Redesigning a minibinder against a SnoaL-like protein

The target is a bacterial SnoaL-like domain-containing protein.

Target sequence: MSADAPTPDGRPDTRDQRQPGTAIDVVHNFWAEVWQAPHNVDAIDELVTEDFVIISGGTEIHGRAAFKEWVRAFHGAITDIHLEPVDTFQNADGSRVASRWVLTGTNNGFAGTEPDGQQVRMTGTAVWHVLPDGRLTHNYVERNALELLRQLTS

Starting binder, the first template: GLEGLSPRQQRELEEVAAEMLRAAREHPPGGPAFWEQARRPQRRFLRRARRSASSPEERERAERALKEVVRDVLIALYERGYFAFL

Modelled complex:
Amino acid sequence: MSADAPTPDGRPDTRDQRQPGTAIDVVHNFWAEVWQAPHNVDAIDELVTEDFVIISGGTEIHGRAAFKEWVRAFHGAITDIHLEPVDTFQNADGSRVASRWVLTGTNNGFAGTEPDGQQVRMTGTAVWHVLPDGRLTHNYVERNALELLRQLTS
Amino acid sequence: GLEGLSPRQQRELEEVAAEMLRAAREHPPGGPAFWEQARRPQRRFLRRARRSASSPEERERAERALKEVVRDVLIALYERGYFAFL
Repeated sequence: MSADAPTPDGRPDTRDQRQPGTAIDVVHNFWAEVWQAPHNVDAIDELVTEDFVIISGGTEIHGRAAFKEWVRAFHGAITDIHLEPVDTFQNADGSRVASRWVLTGTNNGFAGTEPDGQQVRMTGTAVWHVLPDGRLTHNYVERNALELLRQLTS
Repeated sequence: GLEGLSPRQQRELEEVAAEMLRAAREHPPGGPAFWEQARRPQRRFLRRARRSASSPEERERAERALKEVVRDVLIALYERGYFAFL
């Protein structure tokens, strides 16, 4: 492991250079706070920009406040959520992070179904835009909603 | 299947489907407001089935039939793009 990567002026500077995996760590921390226990929605205030945009299933949700409302609704409808990253990688400068993940949880009325407590599983992918300061600006998410709806109604 | 349900319960399930479809029209694109409104007719059906069942088997049959109706409605809505934002 290199402990002394040089800066452009020849001095070591761990604060000014993004190391491999740093942007991945930012996204993993987001999932750990929001989509795994403790499901801390208020952590979003420190993790995403005020004008954050999530694009989910062809619909855009603009703004950090609206995103938090959407997350709270999801948390209410599926409890004990755990999003497990399966495959995560970034581009060279860490401005983009892509992932495959699996979300599990307990049905509490998602999509208007009976809150029957069944265990559910859904796969998805995400592409995150990451600022140099570590805040997230965009999340493009595609998830397999059909597999979830089929489980909820079997 | 709906086999083994009374004609009244069959009509009640048709009403559940109609009410869920109405909720979808009133609350696009199918977020939490839809979830709440779609659940009301389902709960009403379950209360009636629980009160009228003479055995656990009758209650379970009605519950299974409701789940099948809900599945048909949700899949139809999905096929029309209603859940695209999720």

Every structure and outcome here is a computed prediction, and none comes from measurement.

1. Put simply, R71L/A84Q is predicted to make this binder stick far less tightly. Binder L71 still meets target T153 and adds L149, while binder Q84 hydrogen-bonds to target T59. Elsewhere, binder P32, Y78 and F83 lose their packing against target A73, L146 and L149, respectively, which may outweigh the local gains. The template stays.

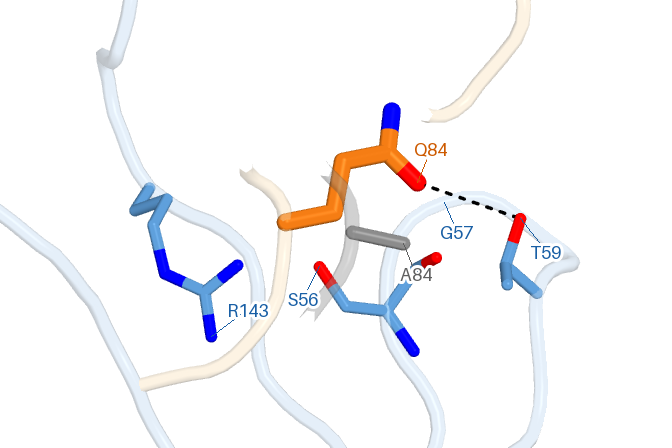
A84Q near target S56, G57, T59 and R143, with the old binder laid onto the new pose; old side chains are gray, new ones orange and target residues blue. In every panel, a dashed line is a polar contact in that particular model; only those that persist from model to model count as bonds in the text.

2. The V16L/Y78A variant's predicted binding falls far short of the template's, so it is dropped. No reliable bound arrangement emerges. Binder V16 has no steady contact in the template, whereas Y78 lies against target helix residues A145, L146 and L149, so cutting that ring down to a methyl group is the likelier cause.

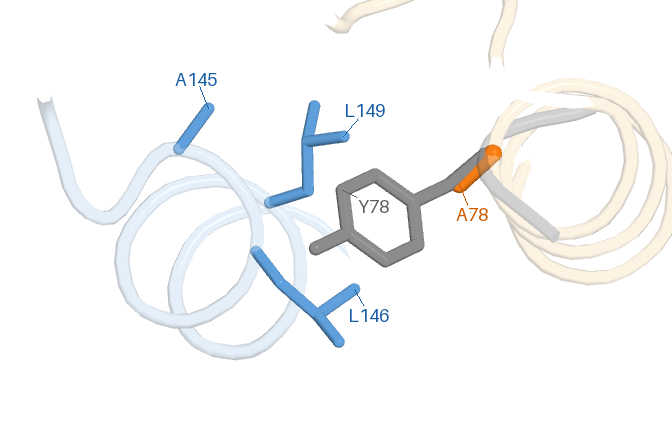
Y78A beside target A145, L146 and L149.

3. If L46R/L86S is tested, it is expected to come out about level with the template, which is kept. Binder R46 forms a salt bridge with target E114. At the binder's tip, S86 touches target W70, giving up the leucine's packing on target F110 and its backbone hydrogen bond to R143. Gains and losses may cancel.

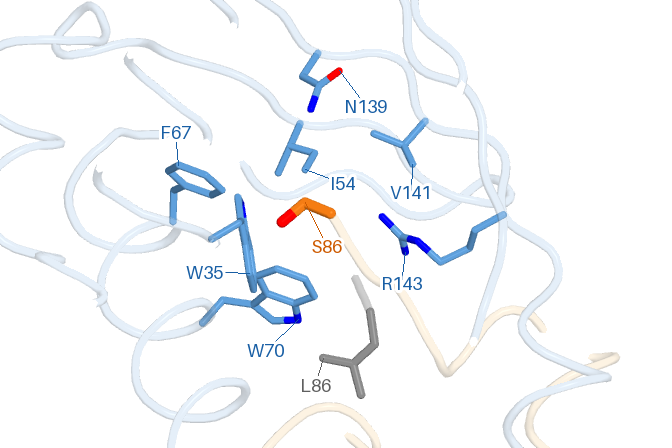
L86S near target I54, F67, W70 and R143, with the old binder laid onto the new pose.

4. With F34Y/W35R/E63R/F83L in place, predicted binding rises, and this becomes the template. Binder F34 only grazes target A111, but Y34, with its added hydroxyl, hydrogen-bonds to that residue's backbone and packs against A111 and G112. Binder R35 lies against target A77 and G109, binder L83 keeps target A111 but loses L149, and binder R63 makes no steady contact. The tyrosine is an attractive explanation, though the four replacements cannot be separated.

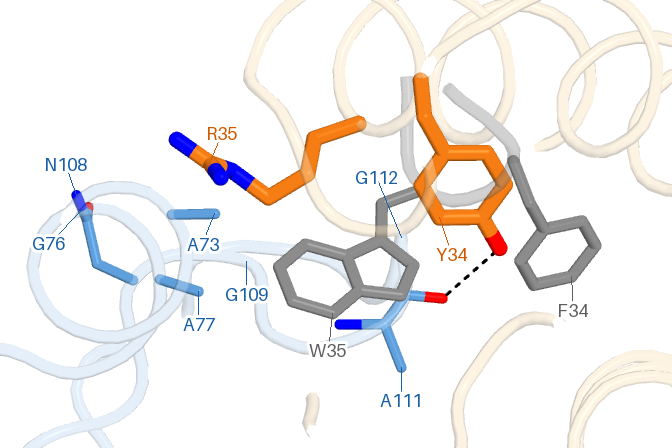
W35R and F34Y beside target A77, G109, A111 and G112.

5. In the L2F/R35Y variant, the modelled bond with the target is far weaker than in the template, which stays. Binder position 2 has no steady contact either way. Binder Y35 adds packing on target A73, F110 and A111, but its neighbors Y34 and R39 lose target G112 and P115. The ring may unsettle how this helix sits, although the contacts do not clearly explain so large a drop.

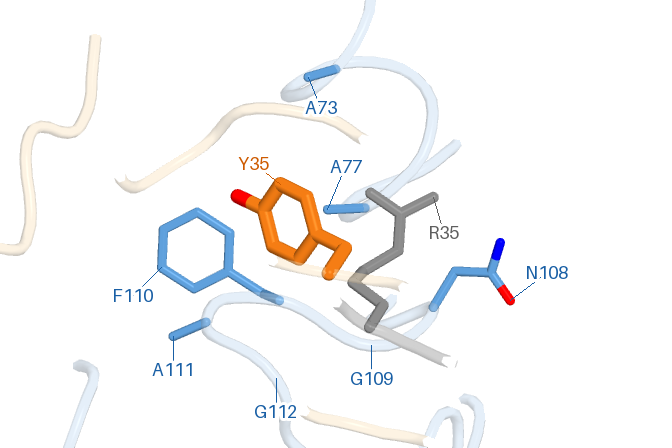
R35Y beside target A73, A77, G109, F110 and A111.

6. For this binder, R39E/R71K/F85I/L86I is predicted to hinder binding greatly, and is discarded. The pose shifts. Binder I85 retains only target T59 from the phenylalanine's broad footprint, and binder E39 lets go of target T113 and P115, perhaps repelled by nearby E114. Binder K71 still reaches target T153 and I86 gains target F74 and R143, apparently without compensating.

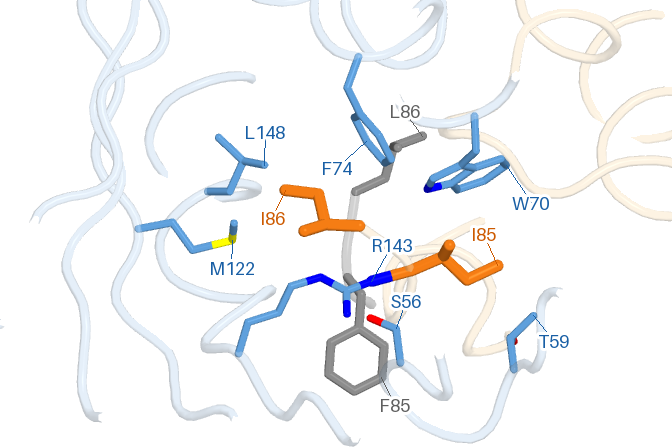
L86I and F85I near target S56, T59, F74 and R143, with the old binder laid onto the new pose.

7. Put simply, Y34N/R35Q is expected to make this binder hold on far less tightly, so the template stands. Binder N34 loses the tyrosine's hydrogen bond and packing at target A111 and G112, while binder Q35 keeps target A77 but not G109. Both new side chains are polar but shorter, suggesting that reach matters here.

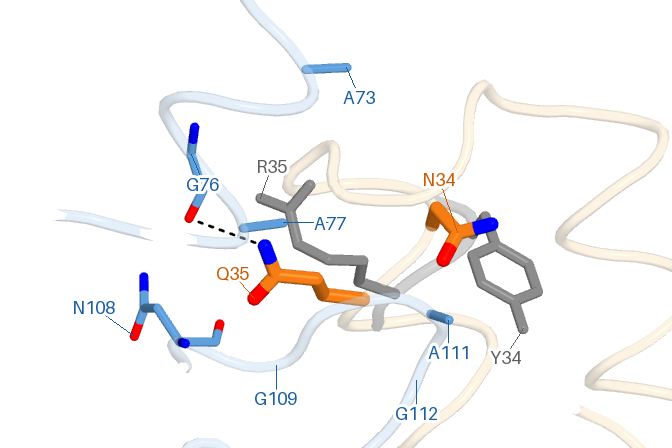
R35Q and Y34N beside target A77, G109, A111 and G112.

8. The R39V/L74I variant's predicted binding outperforms the template's, and both replacements carry forward. Binder V39 rests against target E114 instead of T113 and P115, while binder I74 keeps the leucine's nonpolar partners, target A111 and L149. Binder R35 gains a hydrogen bond to the backbone of target G76, and binder R71 reaches target L149. The benefit may lie in this resettling of neighbors, despite some lost packing at binder Y78 and F85.

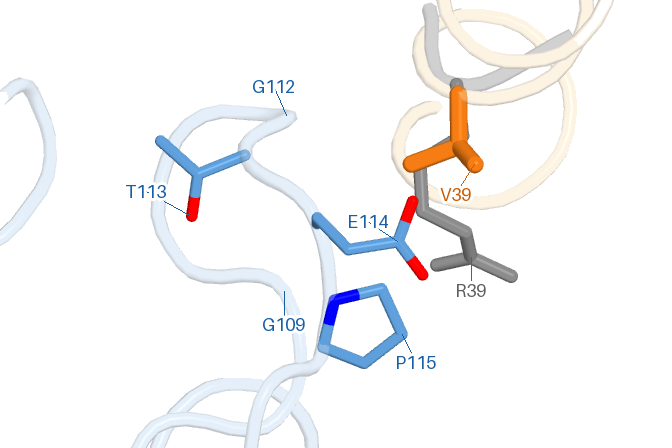
R39V beside target T113, E114 and P115.

9. If R35V/R43M is tested, it is predicted to come out far behind the template, which is retained. Binder V35 touches only target G109, losing A77 and the hydrogen bond to G76. Binder M43 touches target E114 but cannot preserve the arginine's salt bridge. Both sites seem to want polar interactions that these hydrophobic side chains cannot supply.

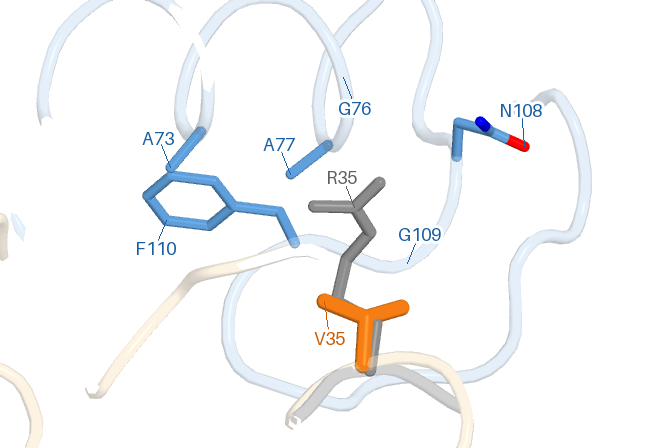
R35V beside target G76, A77 and G109.

10. With G30M/Y34I/R43W/R71Y in place, computed binding falls steeply, and the variant is dropped. It has no trustworthy pose, so only the old contacts offer clues. Binder G30 is peripheral, but Y34 hydrogen-bonds to target A111, R43 pairs with target E114, and R71 hydrogen-bonds to target T153. Replacing these anchors together probably costs too much.

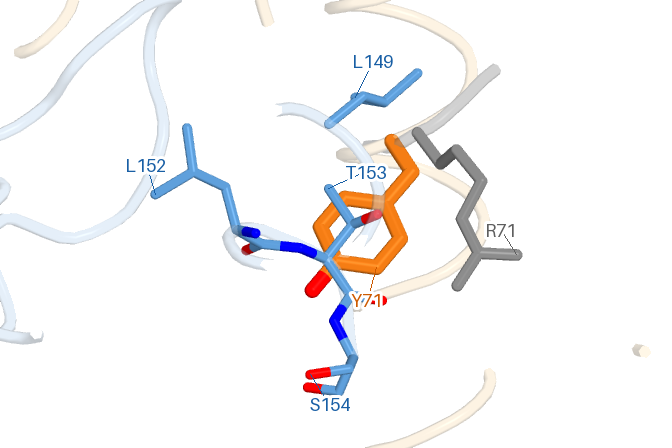
R71Y near target L149, L152, T153 and S154, with the variant laid onto the earlier design's pose.

11. In the A38V/A84G variant, the predicted bond with the target is much weaker than in the template, and neither replacement is kept. Binder V38 still meets target G112, but binder G84 loses the backbone hydrogen bond to target W70, and binder R35 loses its bond to target G76. Glycine may loosen the tail, and the branched valine may crowd the target loop.

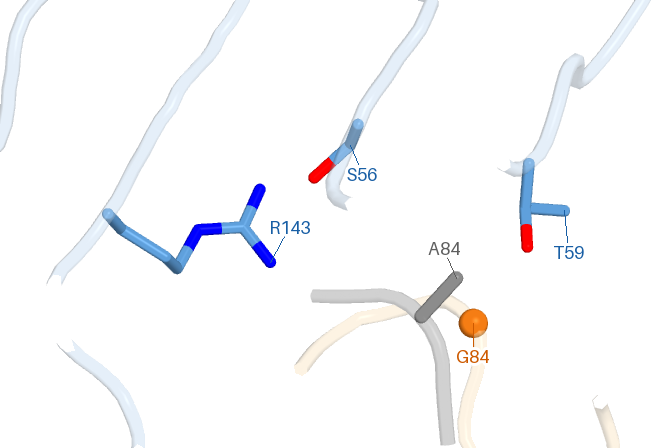
A84G beside target S56, T59 and R143.

12. For this binder, K67H/Y78H is predicted to help binding, giving a new template. Binder H67 keeps the packing on target T153 and adds a hydrogen bond to the S154 backbone. Binder H78 bonds to the backbone of target G57, which the tyrosine only brushes. Binder F85 and L86 also gain target A73 and A145. Compact rings that can hydrogen-bond seem to suit both sites, though their separate shares are unknown.

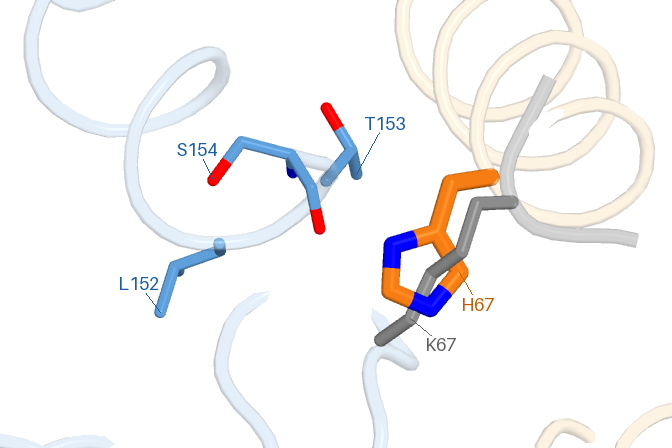
K67H beside target L152, T153 and S154.

13. Put simply, Q42R/R43N/H67E/F85A is predicted to loosen the binder's grip drastically, and is set aside. No dependable pose is found. The replacements remove the side chains that bond to target G112, E114 and S154, along with the ring nestled among target W70, A73, F74 and F110. Any of these losses could contribute.

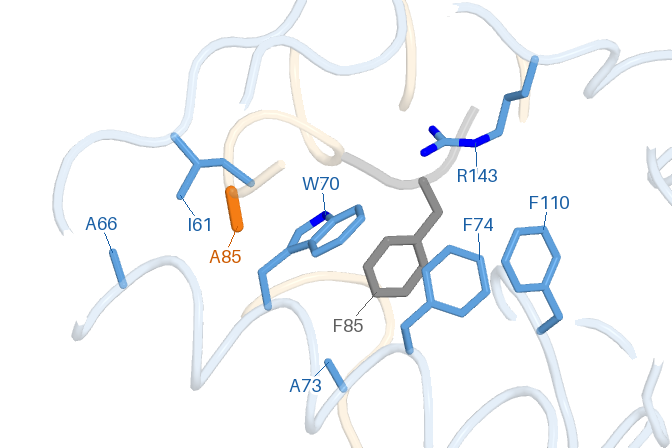
F85A near target W70, A73, F74 and F110, with the variant laid onto the earlier design's pose.

14. The R43L/I74L variant's modelled binding underperforms the template's, so the template stays. Binder L43 reduces the salt bridge with target E114 to simple packing, a likely cost. Binder L74 still touches target A111 and L149, but its different shape could matter too. In the tail, binder A84 loses its hydrogen bond to target W70, and F85 slips off target A73.

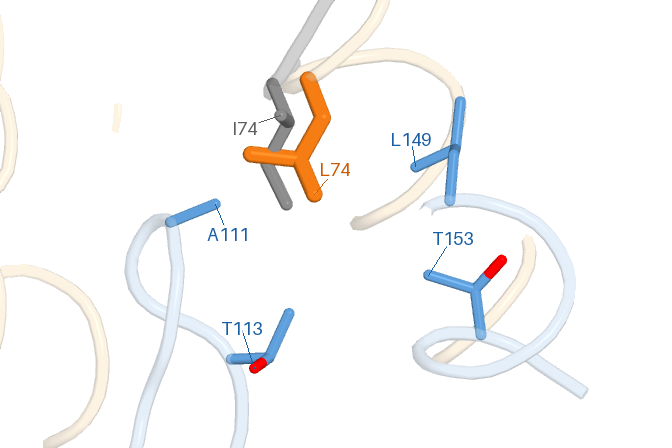
I74L beside target A111, T113, L149 and T153.

15. If P29V/H67K is tested, it is expected to finish behind the template, which is kept. Binder K67 retains target T153 but loses the hydrogen bond to the S154 backbone, as does binder R63. This fits a preference for histidine at 67. Binder V29 has no steady contact, although removing proline could make its loop more flexible.

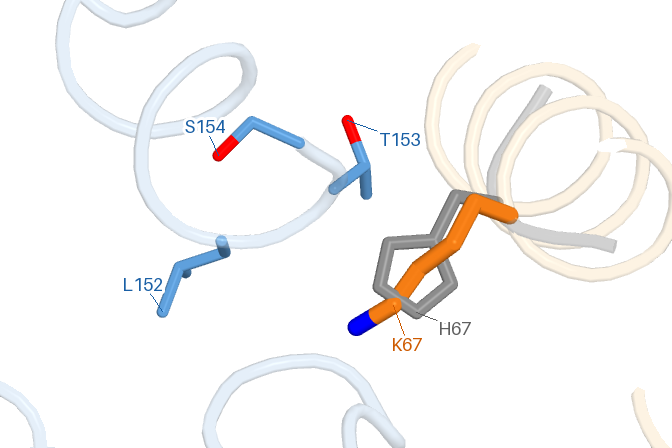
H67K beside target L152, T153 and S154.

16. With P29V/R43L in place, predicted binding falls sharply, and the template is unchanged. The pose shifts: binder L43 has no steady partner, V29 only skims target A111, and binder A38 and H67 lose their packing on target G112 and T153. Each replacement also appears in a milder setback above, so their costs may compound.

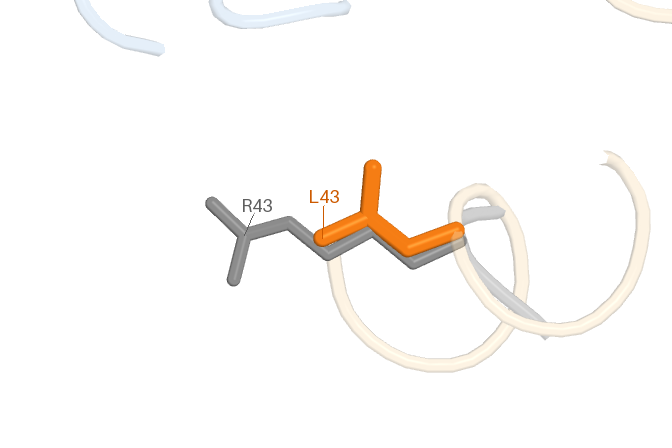
R43L, with the old binder laid onto the new pose and no target residues drawn.

17. In the Y34N/Q42T/R71F/F85E variant, the computed bond with the target is far weaker than in the template, which stands. The binder cannot be placed with confidence. The side chains that hydrogen-bond to target A111, G112 and T153 are gone, and a charged glutamate at binder position 85 is probably a poor match for target W70, F74 and F110.

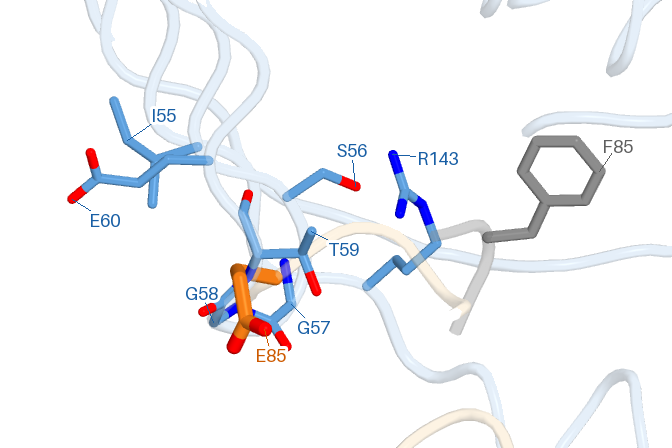
F85E near target S56, T59, E60 and R143, with the variant laid onto the earlier design's pose.

The best design is variant 12, which carries F34Y/W35R/R39V/E63R/K67H/L74I/Y78H/F83L. It is predicted to bind far better than the start, and its interface is modelled with confidence.

Final sequence: GLEGLSPRQQRELEEVAAEMLRAAREHPPGGPAYREQAVRPQRRFLRRARRSASSPEERERARRALHEVVRDVIIALHERGYLAFL

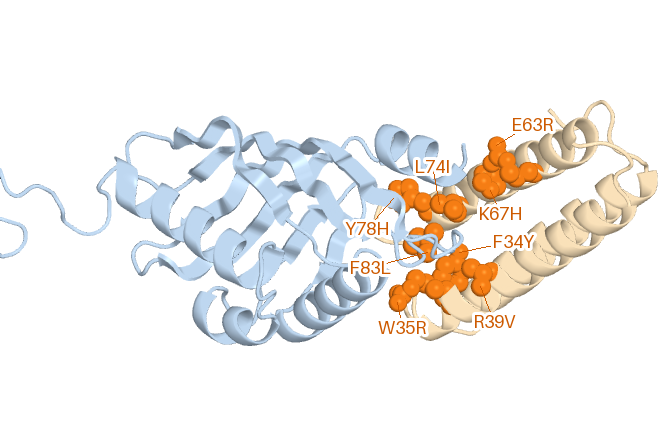
The whole final complex, with the target pale blue, the binder pale orange and side chains that differ from the start as orange spheres.

What does this target want? Replacements always come in groups here, so each preference is an inference, but the predictions favor hydrogen bonds to the target's backbone alongside nonpolar packing. On the binder's second helix, that means a tyrosine at 34 for target A111, a long arginine at 35 for target G76, and a small alanine at 38 and glutamine at 42 for target G112. A positive arginine at 43 pairs with target E114.

On the binder's third helix, the predictions favor histidines at 67 and 78 for target S154 and G57, arginine at 71 for target T153, and nonpolar isoleucines at 74 and 75 against target L149. In the tail, they favor alanine at 84 and an aromatic ring at 85 among target W70, F74 and F110.

They argue against shortening binder residues 34 and 35, removing the charge at 43, replacing arginine at 71, or giving up the ring at 85. A new local contact is no guarantee of better predicted binding if these anchors slip to make room for it.